Scientist: The target is a FecR domain-containing protein from Polyangium, or possibly one domain of it, and the design is a minibinder.

The target sequence is: MKTARGLVLSALVLAGGCAPAPPPARAESDAPPARNAPPEDLLVLADLRVLRGDEPVVMLYRNGLLVEHGETLGTLHSNGFFVDLGGTIEIRLSSDGTVPTRSGTLIIDEGGTATFRLPEVEPEVLRFDAEGRVAGAKTPLRVEGLTPRMRRTAMFALLLPDLLRLRRHDTIK

The starting binder is: MEELEEMMRELEDTDNAFAYALLKALRRLRKEIEEGEGDEEELERKFRRLKRFFREIIRMVRQ

Predicted complex (target, then binder):
């Protein structure tokens, strides 16, 4: 699905507010330009905790390890790829923010807003408020110390346990 | 309408975000039907889509 326009679109136009970085305050760097700069990462990996009330329910570590209630579920990579502990289930957030499912599409934008779309049905939305709480969820979920750079990662991490459960049952004949 | 109510009962206690999304959509559809809102064919199409999603997730919910 392209036209994420939309992406896009208006949002991309607004991104024009991020002007090209001014010439670096490069004072006197004699170092040659970095030639092997890594590709721009889709996700910022950092230690984070998802809480239900005061109980930590999902932990992501900066090495990508994802843990739910003390059980390791798998590893999340900065390119959007998640692989479960057994290596048999892969869940990928594409560069346009999409995760396909059997019936519809989950979209997580750069601001951490998750939209689940089904054809001809009004989409369902989860988003963070200013305090890191999740609007649209059944239970009172929040992410401690959430920064704007981590919002997409945090939203994906808090949804991955449910996505993994969905995929496990999807593959059972 | 009876089938819609059965689906909602199956989902009522879920903690799964996708099952809860479905429950909310079913509640909205029920309200639209009860208030006579919208075109009957549109409501039927919505129900078919939600029922398809229900089939995808029901084994997960029943576990």
């Amino acid at each position: 699905m392209k036209t994420a326009r939309g992406l896009v679109l208006s949002a991309l136009v607004l991104a024009g507010g991020c002007a090209p970085a001014p010439p670096p305050a490069r004072a006197e760097s004699d170092a040659p330009p970095a030639r092997n700069a890594p590709p721009e990462d889709l996700l910022v990996l950092a230690d984070l905790r998802v809480l239900r009330g005061d109980e930590p329910v999902v932990m992501l570590y900066r090495n990508g390890l994802l843990v739910e209630h003390g059980e390791t579920l798998g590893t999340l990579h900065s390119n959007g790829f998640f692989v479960d502990l057994g290596g048999t289930i892969e869940i990928r957030l594409s560069s346009d923010g999409t995760v396909p499912t059997r019936s519809g599409t989950l979209i997580i934008d750069e601001g951490g807003t998750a939209t689940f779309r089904l054809p001809e049905v009004e989409p369902e939305v989860l988003r963070f408020d200013a305090e890191g709480r999740v609007a649209g969820a059944k239970t009172p979920l929040r992410v401690e110390g959430l920064t704007p750079r981590m919002r997409r990662t945090a939203m994906f991490a808090l949804l991955l346990p449910d996505l993994l459960r969905l995929r496990r049952h999807d593959t059972i004949k | 309408m009876e089938e819609l109510e059965e689906m909602m009962r199956e989902l009522e206690d879920t903690d799964n975000a996708f099952a809860y999304a479905l429950l909310k959509a079913l509640r909205r559809l029920r309200k639209e039907i009860e208030e006579g809102e919208g075109d009957e064919e549109e409501l039927e199409r919505k129900f078919r889509r939600l029922k398809r999603f229900f089939r995808e997730i029901i084994r997960m919910v029943r576990q």

What does the site look like?

Colleague: Target strands supply Phe116, Glu124 and Leu126, while a helix supplies Leu159, Asp162, Leu163 and Leu166. Around them lie loops carrying Ser103, Leu118 through Pro123, and Gly136 through Lys138. The structures and binding outcomes here are all computed, not measured.

Scientist: The first candidate is Ala17Trp, in the binder's second helix. How does it fare?

Colleague: It is predicted to improve binding. Alanine offers just a backbone hydrogen bond to the target's Asp162. Tryptophan keeps that, lies against Phe116, Glu124, Leu126 and Leu159, and hydrogen bonds to the Gly136 backbone. Its large ring probably fills a mostly hydrophobic space that alanine leaves empty. This becomes the best design so far.

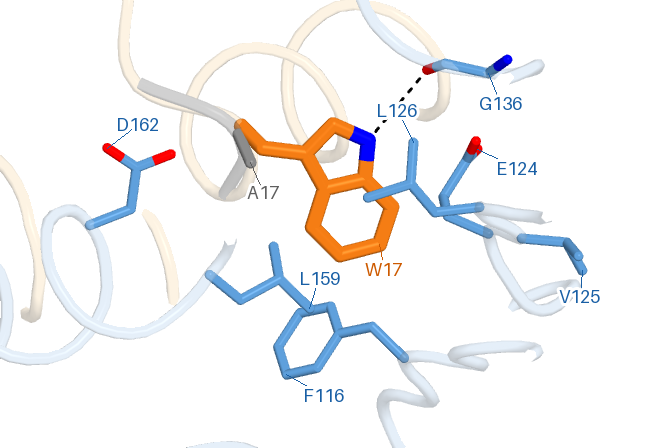
Ala17Trp near the target's Phe116, Leu126 and Leu159, with the old side chain gray, the new one orange and target residues blue. In every panel, a dashed line is a polar contact in that particular model; the text goes by what most predictions agree on, which may be fewer bonds.

Scientist: With Trp17 in place, what about Gln63Glu at the binder's C-terminus?

Colleague: Predicted binding stays about the same. Gln63 has no lasting contact in that design, whereas glutamate touches and hydrogen bonds to the target's His169. A bond at a chain end may be too exposed to matter, and Gln63 stays.

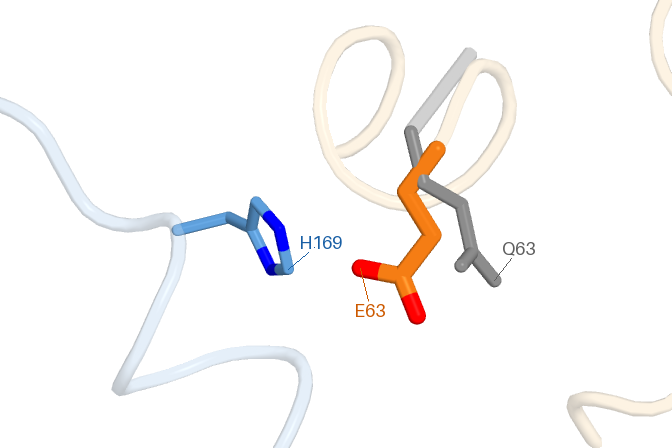
Gln63Glu beside the target's His169.

Scientist: And Glu12Ala, in the first helix?

Colleague: The ranking holds level, so it isn't adopted. Both residues hydrogen bond to the target's Lys138 through their own backbone, which suggests the acidic side chain is dispensable.

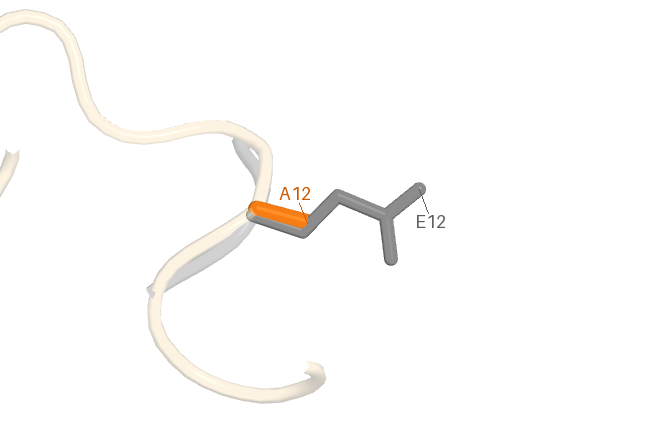
Glu12Ala, with no target residue near enough to draw.

Scientist: What happens with Tyr20Gln/Met60Ser, in the second and third helices?

Colleague: That candidate ranks far lower and is dropped. Tyr20 rests against the target's Ala137 and Lys138, but glutamine reaches only Lys138. Serine keeps methionine's neighbors, Arg165, Leu166 and His169, with much less nonpolar surface to offer. Trp17 also loses its bond to Gly136. Either smaller, more polar residue could be responsible.

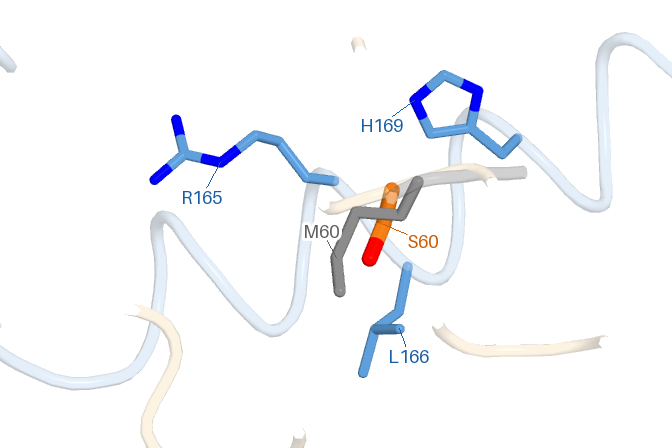
Met60Ser with the target's Arg165, Leu166 and His169.

Scientist: How about reversing a charge in the third helix with Arg55Glu?

Colleague: It makes no real difference to predicted binding. Arg55 has no consistent target contact, and glutamate only grazes the target's Arg102, apparently too distant for a useful salt bridge. Arg55 remains.

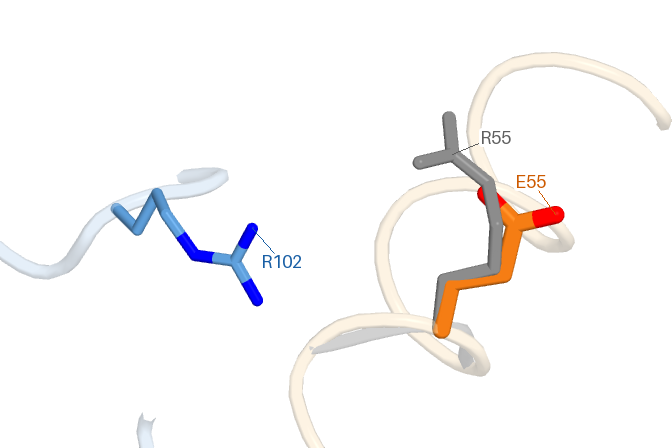
Arg55Glu near the target's Arg102.

Scientist: What does Glu56Ala do, one position along?

Colleague: It ranks about the same and isn't kept. Glu56 contacts the target's Arg102 and hydrogen bonds to Ser103, while alanine merely brushes them. Glutamate also sits near the like-charged Asp170, so losing the bonds and relieving that repulsion may cancel out.

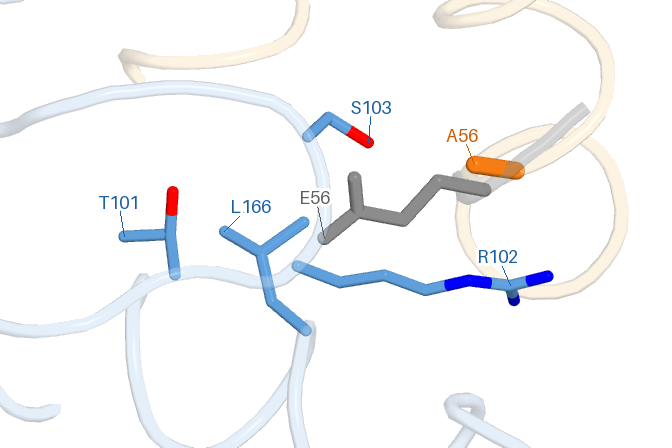
Glu56Ala with the target's Arg102, Ser103 and Leu166.

Scientist: And Thr14Ser, in the loop between the first two helices?

Colleague: The prediction is essentially unchanged, and Thr14 stays. Serine preserves the backbone hydrogen bond to the target's Lys138, so threonine's extra methyl group seems to add little.

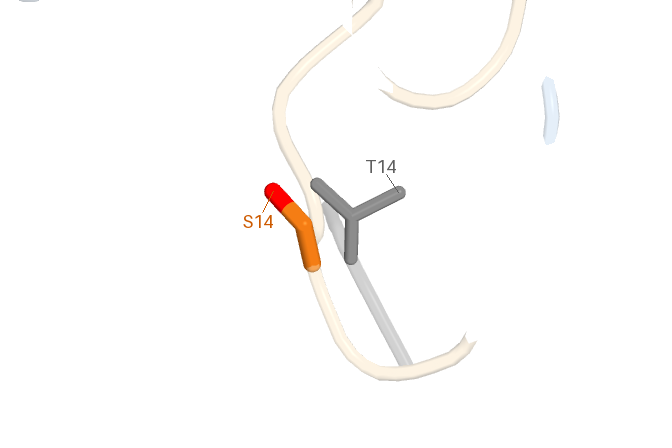
Thr14Ser, with no target residue within drawing range.

Scientist: What about Glu12Gln/Asn16His, the latter in that same loop?

Colleague: The pair is predicted to impair binding and is set aside. Gln12 keeps the backbone bond to the target's Lys138. Histidine, like asparagine, touches Asp162 and bonds to its backbone, and it adds contact with Arg165. Those contacts don't explain the decline. Since position 12 tolerates alanine, histidine is the likelier cause, though it isn't tested alone.

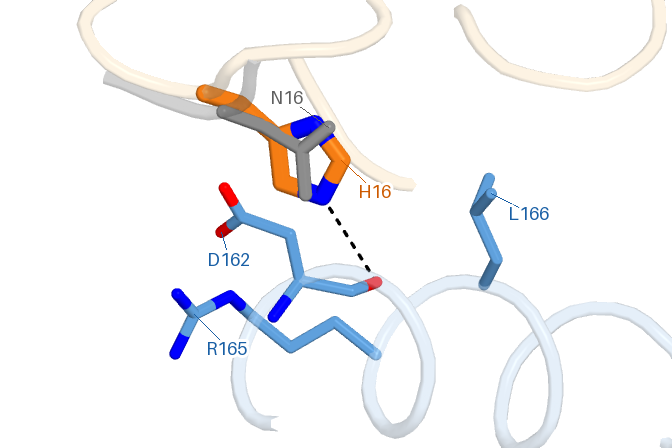
Asn16His near the target's Asp162, Arg165 and Leu166.

Scientist: How does Glu12Ala/Phe18Met compare?

Colleague: It ranks far lower, so neither mutation is kept. Phe18, in the second helix, nestles among the target's Leu106, Phe116, Leu159, Asp162 and Leu163. Methionine reaches only Asp162 and Leu166. Glu12Ala is neutral alone and again keeps its backbone bond, which points to Phe18Met. A flexible chain seems a poor substitute for a broad ring in this hydrophobic patch.

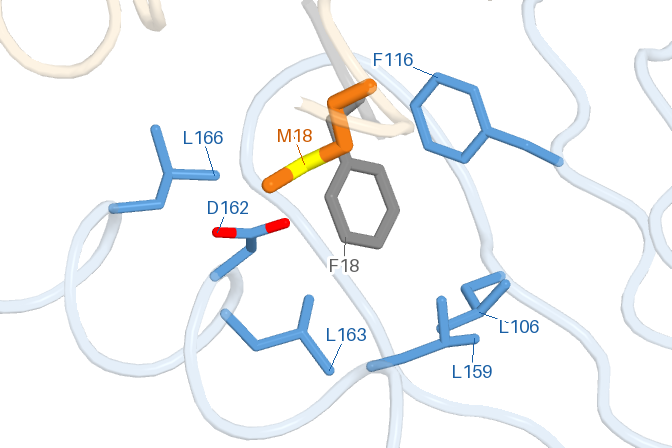
Phe18Met with the target's Leu106, Phe116, Leu159 and Leu163.

Scientist: What comes of Thr14Arg/Ala25Arg?

Colleague: Predicted binding hardly moves, and the pair isn't adopted. Arg14 retains the backbone bond to the target's Lys138. In the second helix, Ala25 only skims Val121 and Glu124, whereas arginine contacts both, reaches Glu122 and forms a salt bridge with Glu124. But the binder's Arg28 loses its own bridge to Glu124, so one arginine may simply displace another.

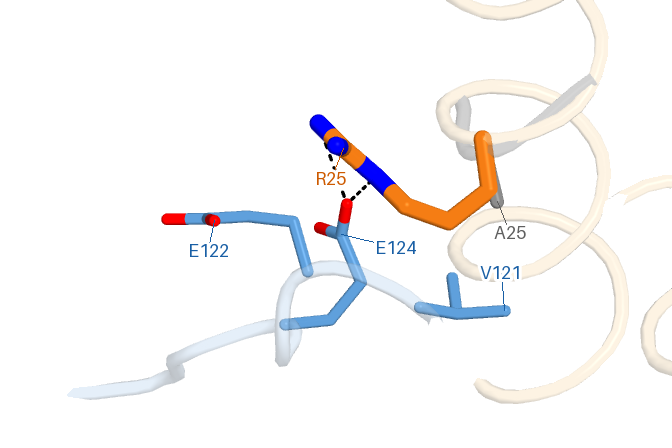
Ala25Arg beside the target's Val121, Glu122 and Glu124.

Scientist: And Arg55Ala?

Colleague: Its rank is about equal to the best design so far, which stands. Neither side chain holds a target contact. Together with the glutamate result, this suggests position 55 contributes little.

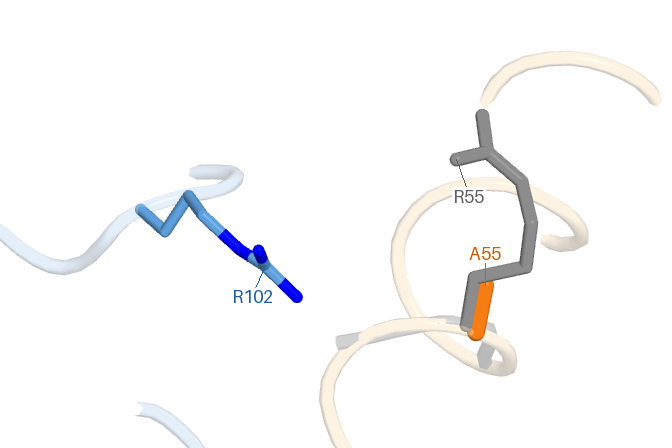
Arg55Ala near the target's Arg102.

Scientist: What about Ala25Met/Arg52Asp, in the second and third helices?

Colleague: This candidate ranks higher and becomes the best design so far. Where alanine hardly reaches the target, methionine settles against Leu118, Val121, Pro123 and Glu124, a largely nonpolar surface that suits it. Arg52 only brushes Ser103, while Asp52 hydrogen bonds to it through the binder's backbone. Either could supply the gain, since neither is tested alone.

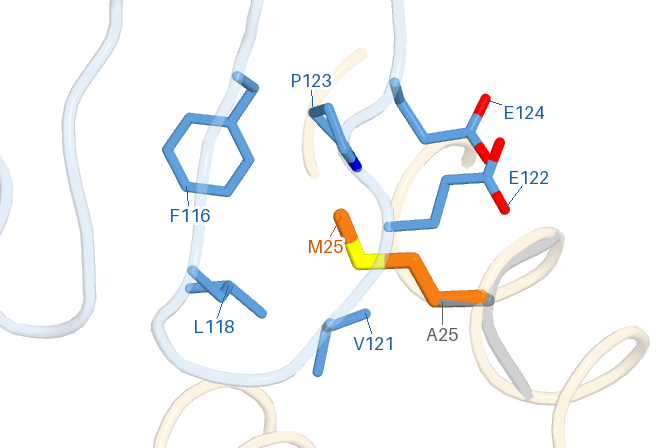
Ala25Met with the target's Leu118, Val121, Pro123 and Glu124.

Scientist: Building on Trp17, Met25 and Asp52, how does Arg49His do in the third helix?

Colleague: It is predicted to impair binding severely and is discarded. Arg49 lies along the target's Pro119 and Glu120, while histidine keeps only Pro119. The binder shifts, and Trp17 loses Phe116, Glu124 and its bond to Gly136. Arginine's length and positive charge may help seat the binder against this acidic loop.

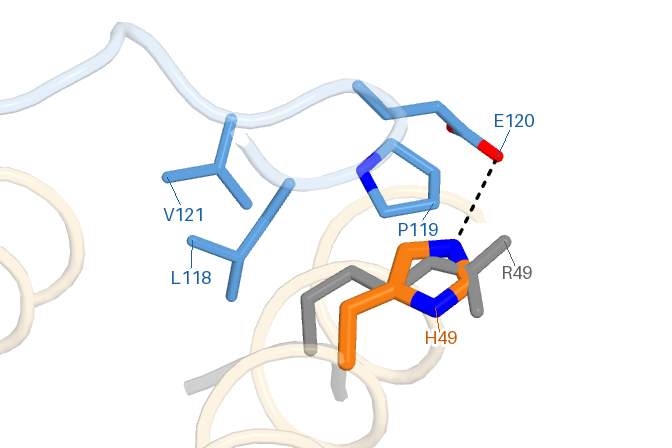
Arg49His beside the target's Pro119 and Glu120.

Scientist: And the combination Glu44Arg/Arg49His?

Colleague: It also ranks far lower and is dropped. Position 44, in the third helix, has no stable target contact with either residue. His49 now touches Pro119 and Glu120 and even hydrogen bonds to Glu120, yet the pose again shifts, and the binder's Glu12 and Thr14 lose their bonds to Lys138. Merely reaching Glu120 seems insufficient to replace arginine.

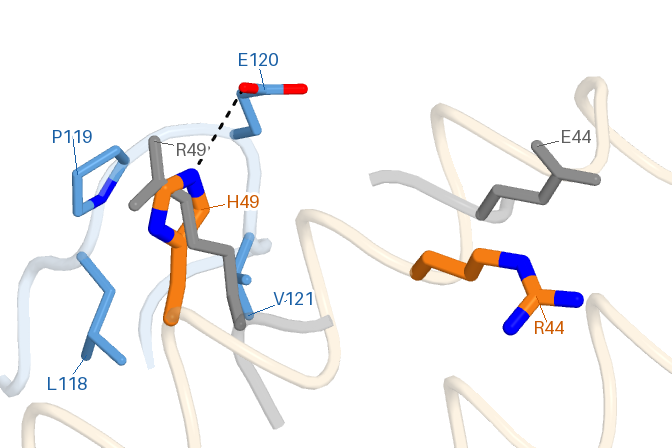
Arg49His and Glu44Arg, with the target's Leu118 through Val121.

Scientist: What does Glu12Gly/Thr14Trp do?

Colleague: Predicted binding falls sharply, so it isn't kept. Gly12 preserves its backbone bond to the target's Lys138, but Trp14 loses threonine's and only grazes that residue. The binder's Arg45 also loses its salt bridge with Glu120. Glycine may loosen the helix, or tryptophan may distort the loop. Arginine is tolerated at 14, so size alone is a doubtful explanation.

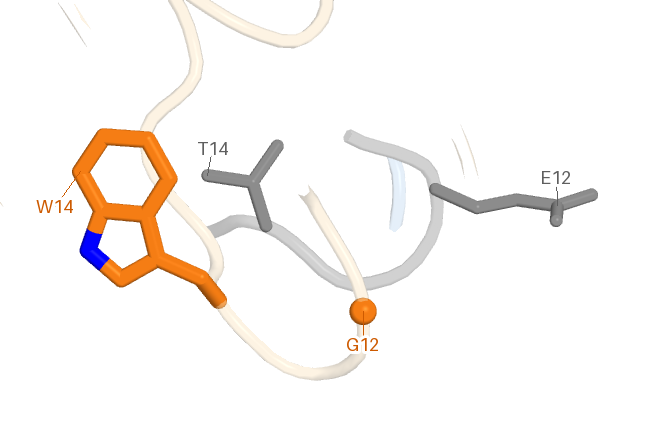
Glu12Gly/Thr14Trp, with the old binder overlaid on the new pose and no target residue near enough to draw.

Scientist: How about Asp39Ser, in the loop between the second and third helices?

Colleague: The ranking is much the same, and Asp39 stays. Neither residue makes a persistent target contact, consistent with a position outside the interface.

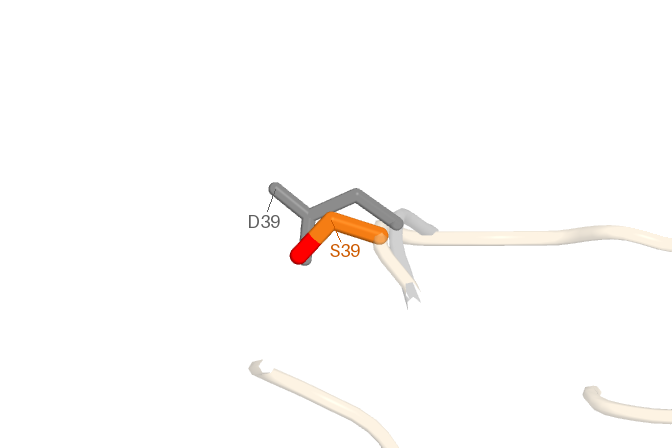
Asp39Ser, with no target residue close enough to show.

Scientist: And Trp17Ala/Phe53Arg?

Colleague: That pair is predicted to impair binding greatly and is rejected. Ala17 keeps the backbone bond to the target's Asp162 but gives up tryptophan's packing and its bond to Gly136. In the third helix, Phe53 contacts Ser103, Phe116 and Leu118, whereas arginine keeps only Ser103, bonding to its backbone. The earlier gain from Trp17 suggests that removing it hurts. A charge in place of Phe53 probably suits this hydrophobic surface poorly too, but its share is unknown.

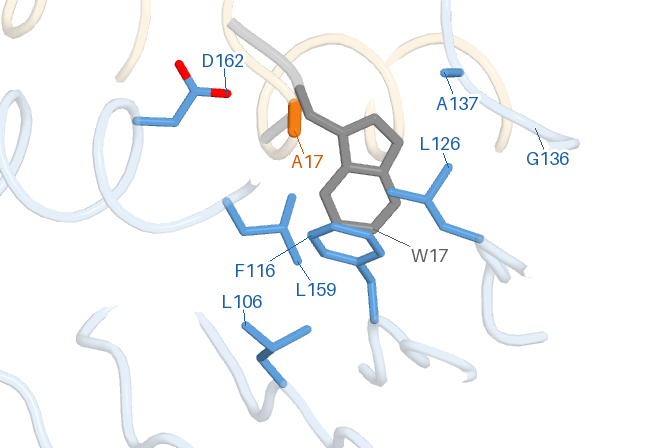
Trp17Ala near the target's Phe116, Leu126, Gly136 and Leu159.

Scientist: Which design is best overall?

Colleague: The one carrying Ala17Trp/Ala25Met/Arg52Asp. It ranks far higher than the start, and its interface is predicted with confidence.

Its sequence is: MEELEEMMRELEDTDNWFAYALLKMLRRLRKEIEEGEGDEEELERKFRRLKDFFREIIRMVRQ

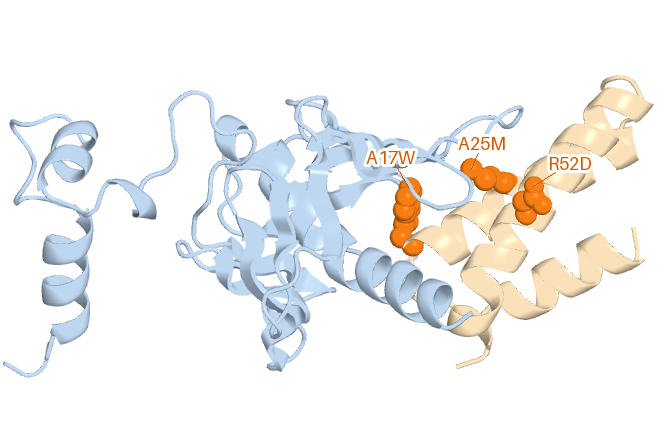
The final complex, with the target pale blue, the binder pale orange and side chains that differ from the start as orange spheres.

Scientist: So what does this target want from a binder?

Colleague: The predictions favor large hydrophobic side chains around the target's Phe116. The clearest cases are binder Trp17, which combines packing with a hydrogen bond, and Phe18, with Phe53 covering the same patch. They also favor Met25 against the target's Leu118 to Pro123 loop, together with Asp52, and a long, positive arginine at 49 beside Glu120.

The binder's Lys24, Arg28 and Arg45 form modelled salt bridges with the target's Glu124, Glu122 and Glu120, respectively, though none is tested directly. Tyr20, Met60 and Asn16 look worth retaining, on evidence from paired mutations only. Binder positions 12 and 14 hold Lys138 through their backbone and accept several side chains, while 39, 55, 56 and 63 tolerate the changes tried.

The predictions argue against removing the central aromatic rings, placing histidine at 49, or combining Gly12 with Trp14. Extra polar contacts at the rim bring little predicted benefit unless, perhaps, they accompany better hydrophobic packing.